# Designing a nanobody against a STAS domain-containing protein

The target is a STAS domain-containing protein from Propionibacteriales, and the sequence used here may be a single domain of it.

Target sequence: MSEQDRRLWHVTLTVAGDTVEPMLLRGALSRLREERPFIDTVEFTQNSAELQFWDEGAAMLDVASLALRLWSEHRESAGLPNWETVGLEVVEKSVRDTRGGVRSDQLTAPAPHPFHL

The binder is a nanobody (VHH) of 120 residues.

Starting design: QVQLQESGGGLVQAGGSLRLSCAASGSIFGIYSMGWYRQAPGKEREQVAGINILGSTTYADSVKGRFTISRDNDTVYLQMNSLKPEDTAVYYCAAERKFFSRGYEEETYWGQGTQVTVSS

In silico complex, binder last:
């Protein structure tokens, strides 16, 4: 009765900093995902990482504020470097679903992707 | 809120097949992992099959090779072949997700269950 509709948000968080050996980084990012199973995907280069996950919240700002603390709160237990958050996207599911319904006929060559976890 | 409704249960002879369906209210595709669980009288509920948001599947050893979980948007299926009397149980559909904002507490939604009875 007192519960209202929950809003779901897709979060993309980008962190970056000094170069780290890719094998060590892969191991540390794998530990992060094991420790924090809400993280859905991780892509990385030797000096950056992009994390994607779903979260819930009443307002975008609340979701964004929490997401901006993810790296600083959880990187150390996984042995990850003290990188900075350099990008954030938070999009509500209803908007994201509408975007998924819009067709694009543009022909583009995909850029080379970074390592995928 | 996510509401789950199972269908497809019933009485079947050993060696037969059944297909269970689980319809979800609301769009859960790509967000929630889904699973089928079963509980026989006097036993603990156990997972028989799961499918995560990336489509990767898992199975209990007791059903591997006989049961197949699949997903079509917000509907999840369990194809059960070569059924045995030991498969007799109430089968439940579940949707599971951990959220960062909820302190990593797992949120689980359950269906009401559908009876599967396998006679010899």

The site on the target combines strand residues (L8, D40, F53 to E56, K93), helix residues (L66, L70, H74) and loop residues (R6, R36 to F38). Numbering is sequential along each chain, with no antibody scheme applied. Every structure and binding effect described here comes from computation rather than measurement. Each trial makes one mutation in the best design so far and is compared with that design.

## Trial 1: F100Y

F100Y, in the binder's CDR3, gives a better predicted binder. The original phenylalanine rests among the target's F38, F53, L66, L70 and H74, a largely hydrophobic patch. Tyrosine keeps these ring contacts and adds a hydrogen bond to H74, which probably explains the gain, although a backbone hydrogen bond to D55 is absent from this model. Y100 is carried forward.

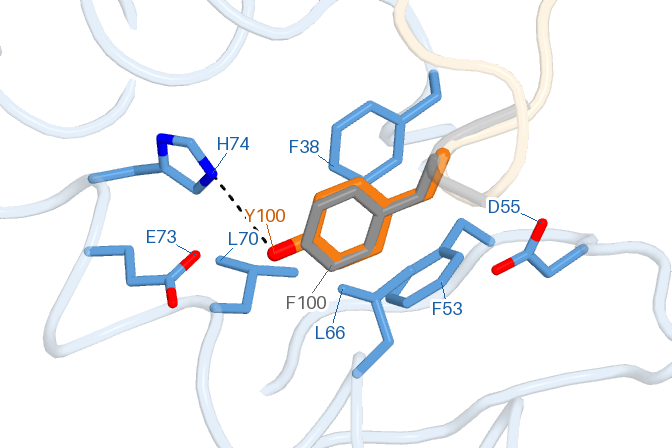
F100Y, with the old side chain in gray, the new one in orange and target residues, including F38, F53, L66, L70 and H74, in blue. The close-ups each come from a single predicted structure, whose polar contacts are dashed; the discussion ignores those that don't recur across predictions.

## Trial 2: R97F

R97F is predicted to be severely damaging. This CDR3 arginine forms a salt bridge with the target's D40 and hydrogen bonds to the backbone of F38 and W54. A phenyl ring has neither the charge nor the hydrogen-bond donors to do this, and the variant cannot be placed confidently on the target.

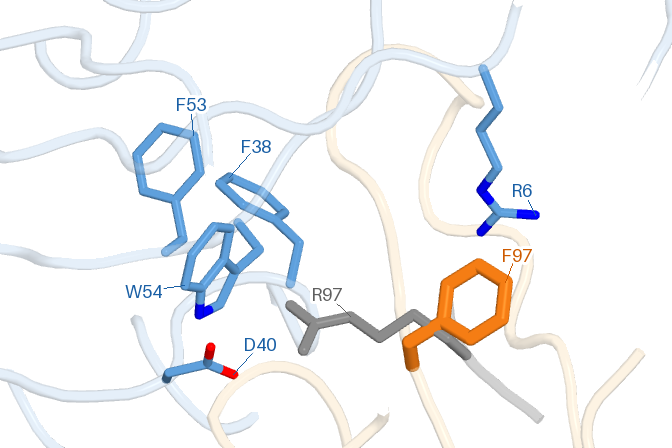
R97F beside the target's F38, D40 and W54.

## Trial 3: Y32T

With Y32T in CDR1, the nanobody is far less likely to bind, by the model. The tyrosine only grazes the target's L8, yet threonine leaves no reliable binding pose. So small a contact does not explain the result; the ring may instead support the binder's own loops.

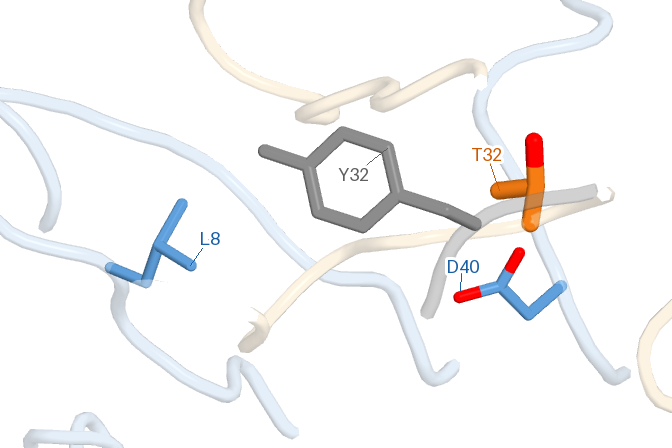
Y32T, with the variant laid onto the earlier design's pose, near the target's L8 and D40.

## Trial 4: F99R

F99R underperforms badly in silico. The CDR3 phenylalanine lies against the target's L8, W54, D55 and E56. Arginine might seem a good match for the acidic pair, but the model finds no convincing complex. The likely lesson is that nearby charges cannot make up for losing a ring beside L8 and W54.

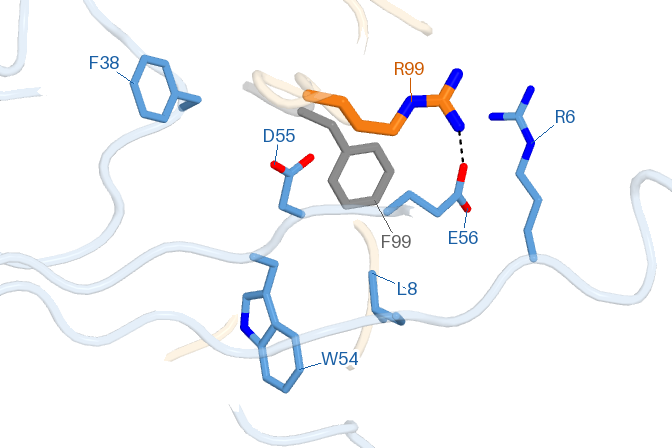
F99R among the target's L8, W54, D55 and E56.

## Trial 5: I31L

I31L makes a poorer predicted binder. In CDR1, isoleucine touches the target's W54 and K93, whereas leucine keeps only W54. The two side chains are equal in size and both hydrophobic, so the difference probably comes from where they branch.

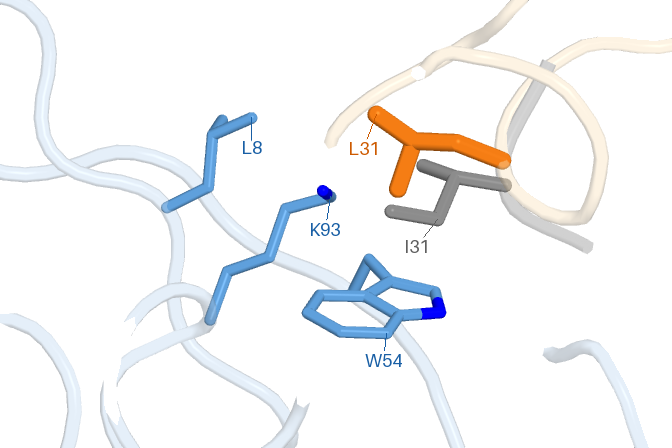
I31L next to the target's L8, W54 and K93.

## Trial 6: Y100N

The model rates Y100N as much less likely to bind. Tyrosine spans the target's patch from F38 and F53 to L66, L70 and H74, while asparagine yields no trustworthy pose. Its amide can form hydrogen bonds, but it is presumably too short and polar to cover this hydrophobic surface.

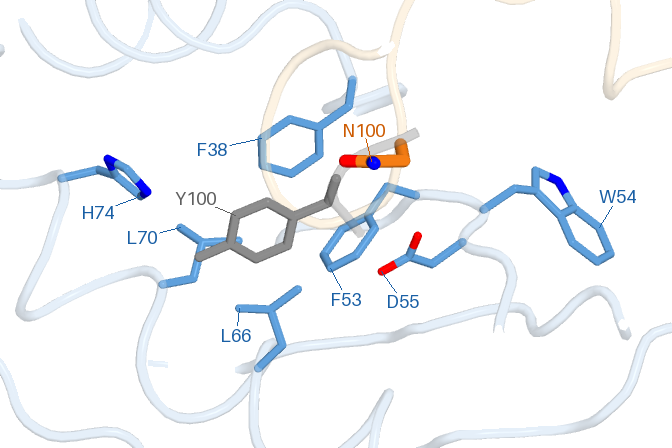
Y100N, with the variant laid onto the earlier design's pose, near the target's F38, F53, L66, L70 and H74.

## Trial 7: R97Y

R97Y is a far poorer predicted binder. As with phenylalanine, the complex cannot be modelled with confidence. Tyrosine does offer a hydroxyl, but that neutral group seems unable to replace arginine's salt bridge to the target's D40 and its bonds to the F38 and W54 backbone.

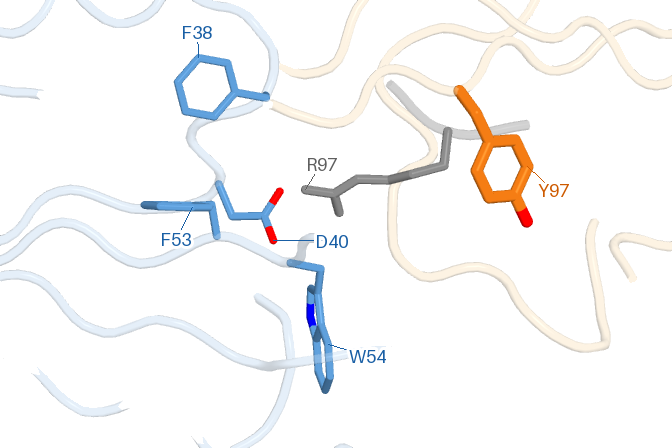
R97Y beside the target's F38, D40, F53 and W54.

## Trial 8: Y100V

In silico, Y100V falls far behind the best design so far. Valine touches the target's F38 and D55, with a backbone hydrogen bond to the latter, but no longer reaches F53, L66, L70 or H74. Taken with asparagine, this suggests that the patch needs the reach of a large ring as well as hydrophobicity.

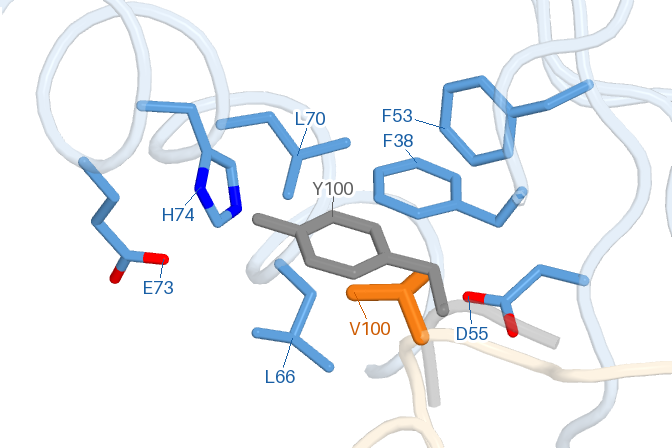
Y100V with the target's F38, F53, D55, L66, L70 and H74.

## Trial 9: Y104E

Y104E is predicted to be advantageous. In the best design so far, this CDR3 tyrosine forms a hydrogen bond with the target's R36 and leans against F38. Glutamate retains the F38 contact and meets R36 with a salt bridge, so complementary charge is the likely source of the gain. E104 is carried forward alongside Y100.

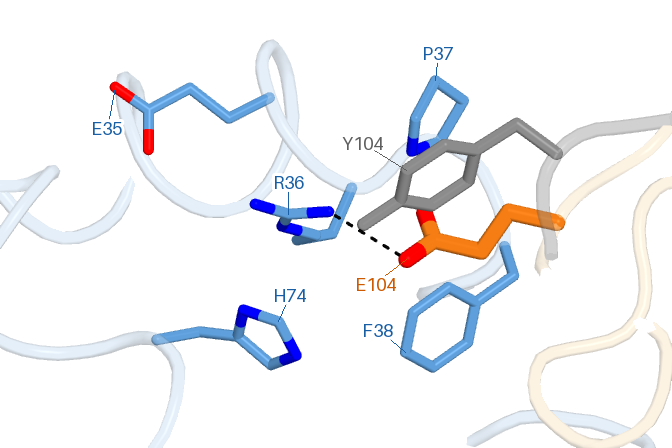
Y104E near the target's R36, P37, F38 and H74.

## Trial 10: R97H

R97H leaves the design far less likely to bind, by the model. Histidine only brushes the target's D40 and W54, losing the salt bridge and the hydrogen bonds to the target backbone. It is shorter than arginine and mostly uncharged at neutral pH. All the rings tried here point to a need for arginine's length, charge and donors.

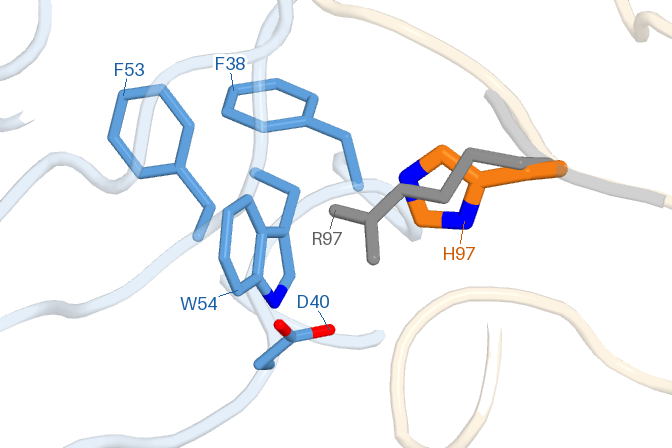
R97H beside the target's F38, D40 and W54.

## Trial 11: I31W

I31W is predicted to be highly damaging. Tryptophan keeps isoleucine's contacts with the target's W54 and K93 and also reaches L8, so the contacts alone do not explain the loss. The bulky indole may fit poorly in a space that, as leucine also suggests, is sensitive to shape.

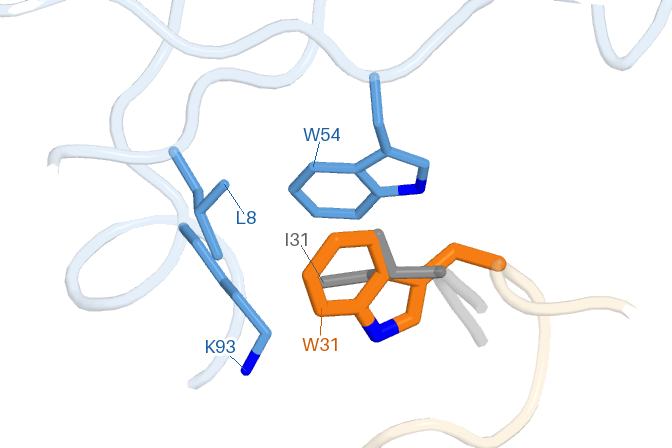
I31W next to the target's L8, W54 and K93.

## Trial 12: S101A

S101A is predicted to be tolerated, with little change either way. The CDR3 serine makes hydrogen bonds to the target's D55 and the backbone of E56. Alanine keeps only the bond from its own backbone to D55, which suggests that the hydroxyl adds little overall. With no clear gain, S101 stays.

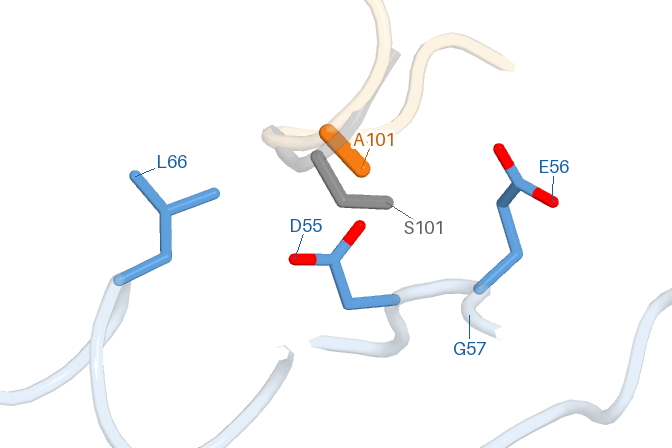
S101A near the target's D55, E56, G57 and L66.

## Trial 13: F99L

F99L gives a much poorer predicted binder. Leucine still meets the target's D55 and E56 but loses L8 and W54. Elsewhere, the binder's R97 loses its hydrogen bond to the W54 backbone, while E104 gains contact with the target's R36. A smaller aliphatic side chain apparently cannot stand in for the ring.

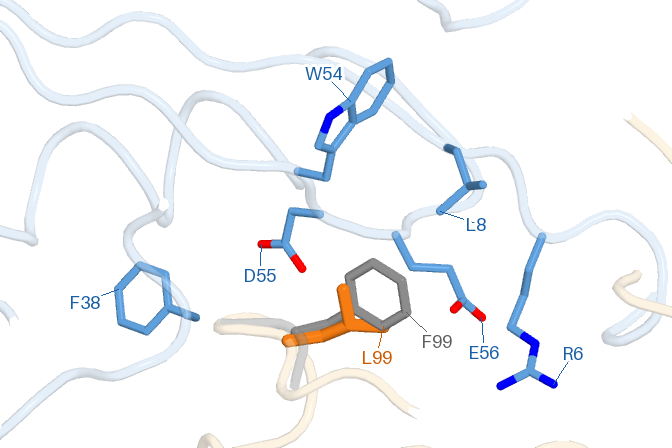
F99L among the target's L8, W54, D55 and E56.

## Trial 14: G30A

G30A performs about the same in silico. In this CDR1 position, glycine and alanine both make only glancing contact with the target's W54. The binder's S101 gains a hydrogen bond to E56 in this model, without evident benefit. The added methyl seems to fit, but G30 is retained.

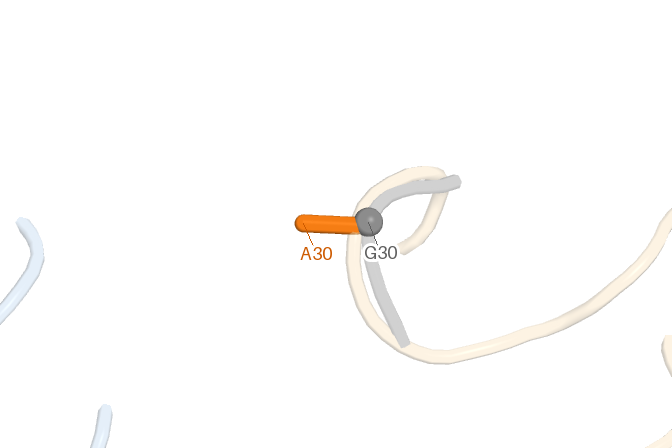
G30A, with no target residue close enough to be drawn.

## Trial 15: K98I

K98I outperforms the best design so far in silico. Lysine and isoleucine at this CDR3 position both rest against the target's P37, so no new contact accounts for the gain. A hydrophobic side chain may suit the proline ring better, and removing a positive charge near the target's R36 could also help. I98 is carried forward with Y100 and E104.

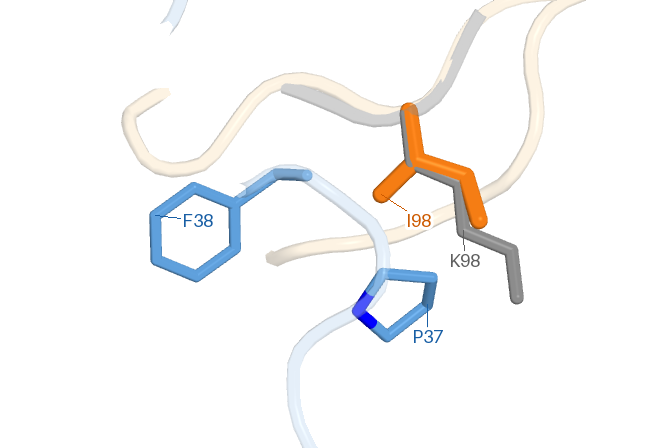
K98I beside the target's P37 and F38.

## Trial 16: S27G

By the model, S27G is about as likely to bind as the best design so far. The CDR1 serine is scarcely in contact with the target's K93, whereas glycine forms a backbone hydrogen bond to it. Such a peripheral bond may be worth little, or be offset by greater loop flexibility. S27 stays.

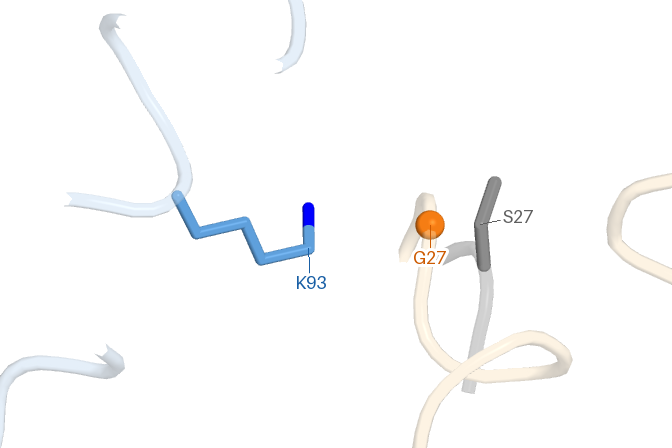
S27G near the target's K93.

## Trial 17: F99W

F99W is predicted to be neutral. Tryptophan preserves phenylalanine's contacts with the target's L8, W54, D55 and E56, consistent with a preference for an aromatic ring here. Hydrogen bonds also appear from the binder's G30 backbone to W54 and from S101 to E56, but bring no clear advantage. F99 is kept.

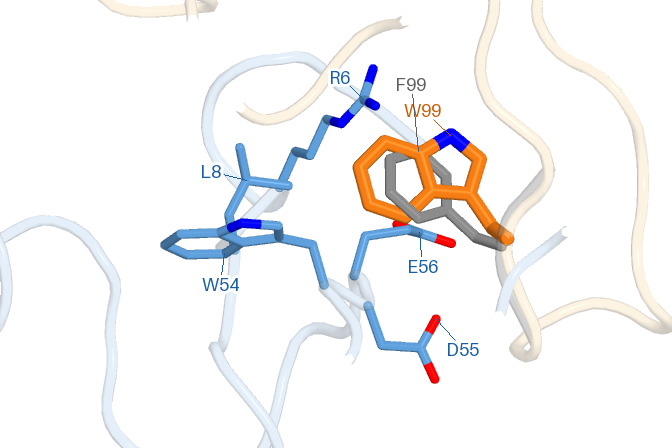
F99W among the target's L8, W54, D55 and E56.

## Trial 18: F99M

F99M underperforms in silico. Like leucine, methionine keeps the target's D55 and E56 but loses L8 and W54. The binder's I53, in CDR2, also loses contact with D40, and Y100 loses a backbone hydrogen bond to D55, though S101 gains a bond to the E56 backbone. A flexible chain seems an inadequate substitute for a flat ring.

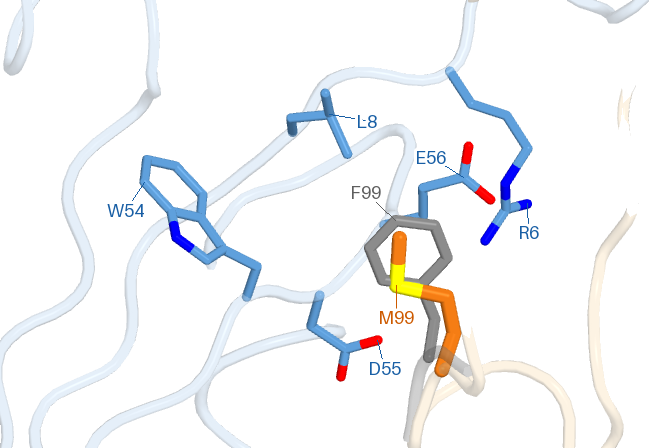
F99M among the target's L8, W54, D55 and E56.

## Trial 19: Y32G

Y32G is predicted to be strongly damaging. Tyrosine now only skims the target's R6, and glycine skims P37 from a shifted pose. The binder's F29 takes over the W54 and K93 contacts from I31, its L54 meets the target's R33, and R97 loses its hydrogen bond to the F38 backbone. Together with the threonine result, this suggests that Y32 helps hold the binding loops in place.

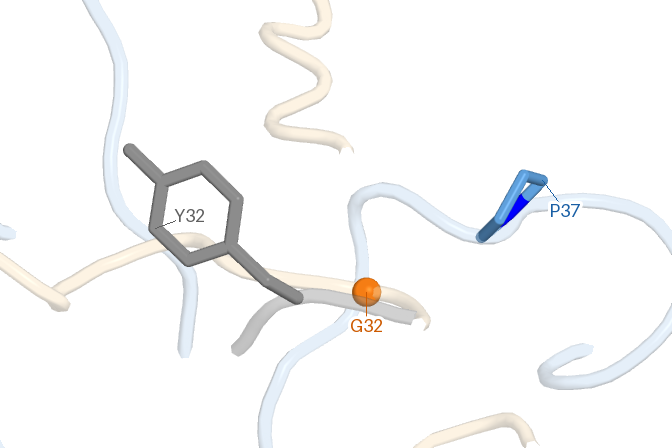
Y32G near the target's P37, with the old binder laid onto the new pose.

## The resulting design

The best design overall combines F100Y, Y104E and K98I, all in CDR3. It is a far better predicted binder than the starting design, and its interface is modelled with confidence.

Final sequence: QVQLQESGGGLVQAGGSLRLSCAASGSIFGIYSMGWYRQAPGKEREQVAGINILGSTTYADSVKGRFTISRDNDTVYLQMNSLKPEDTAVYYCAAERIFYSRGEEEETYWGQGTQVTVSS

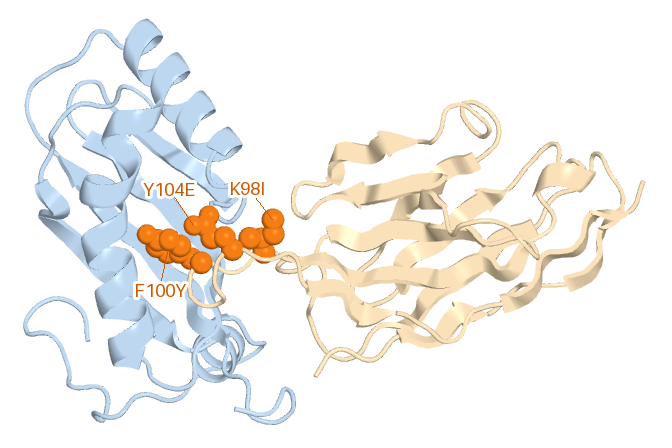
The whole final complex, with the target in pale blue, the binder in pale orange and the side chains that differ from the start as orange spheres.

## What this target wants from a binder

The predictions favor an interface carried by the binder's CDR3. Position 97 needs arginine to pair with the target's D40 and bond to the F38 and W54 backbone. Position 99 needs an aromatic ring, phenylalanine or tryptophan, against L8 and W54. Position 100 does best with tyrosine, which covers F38, F53, L66 and L70 and bonds to H74. Beside this core, the model prefers isoleucine at 98 against P37 and glutamate at 104 opposite R36.

In CDR1, the predictions favor isoleucine at 31 against the target's W54 and K93, and tyrosine at 32, probably for structural support. The small changes tried at binder positions 27, 30 and 101 make little predicted difference.

The changes to avoid, by the model, are rings at 97, non-aromatic side chains at 99, short side chains at 100, a differently branched or bulkier residue at 31, and a small residue at 32.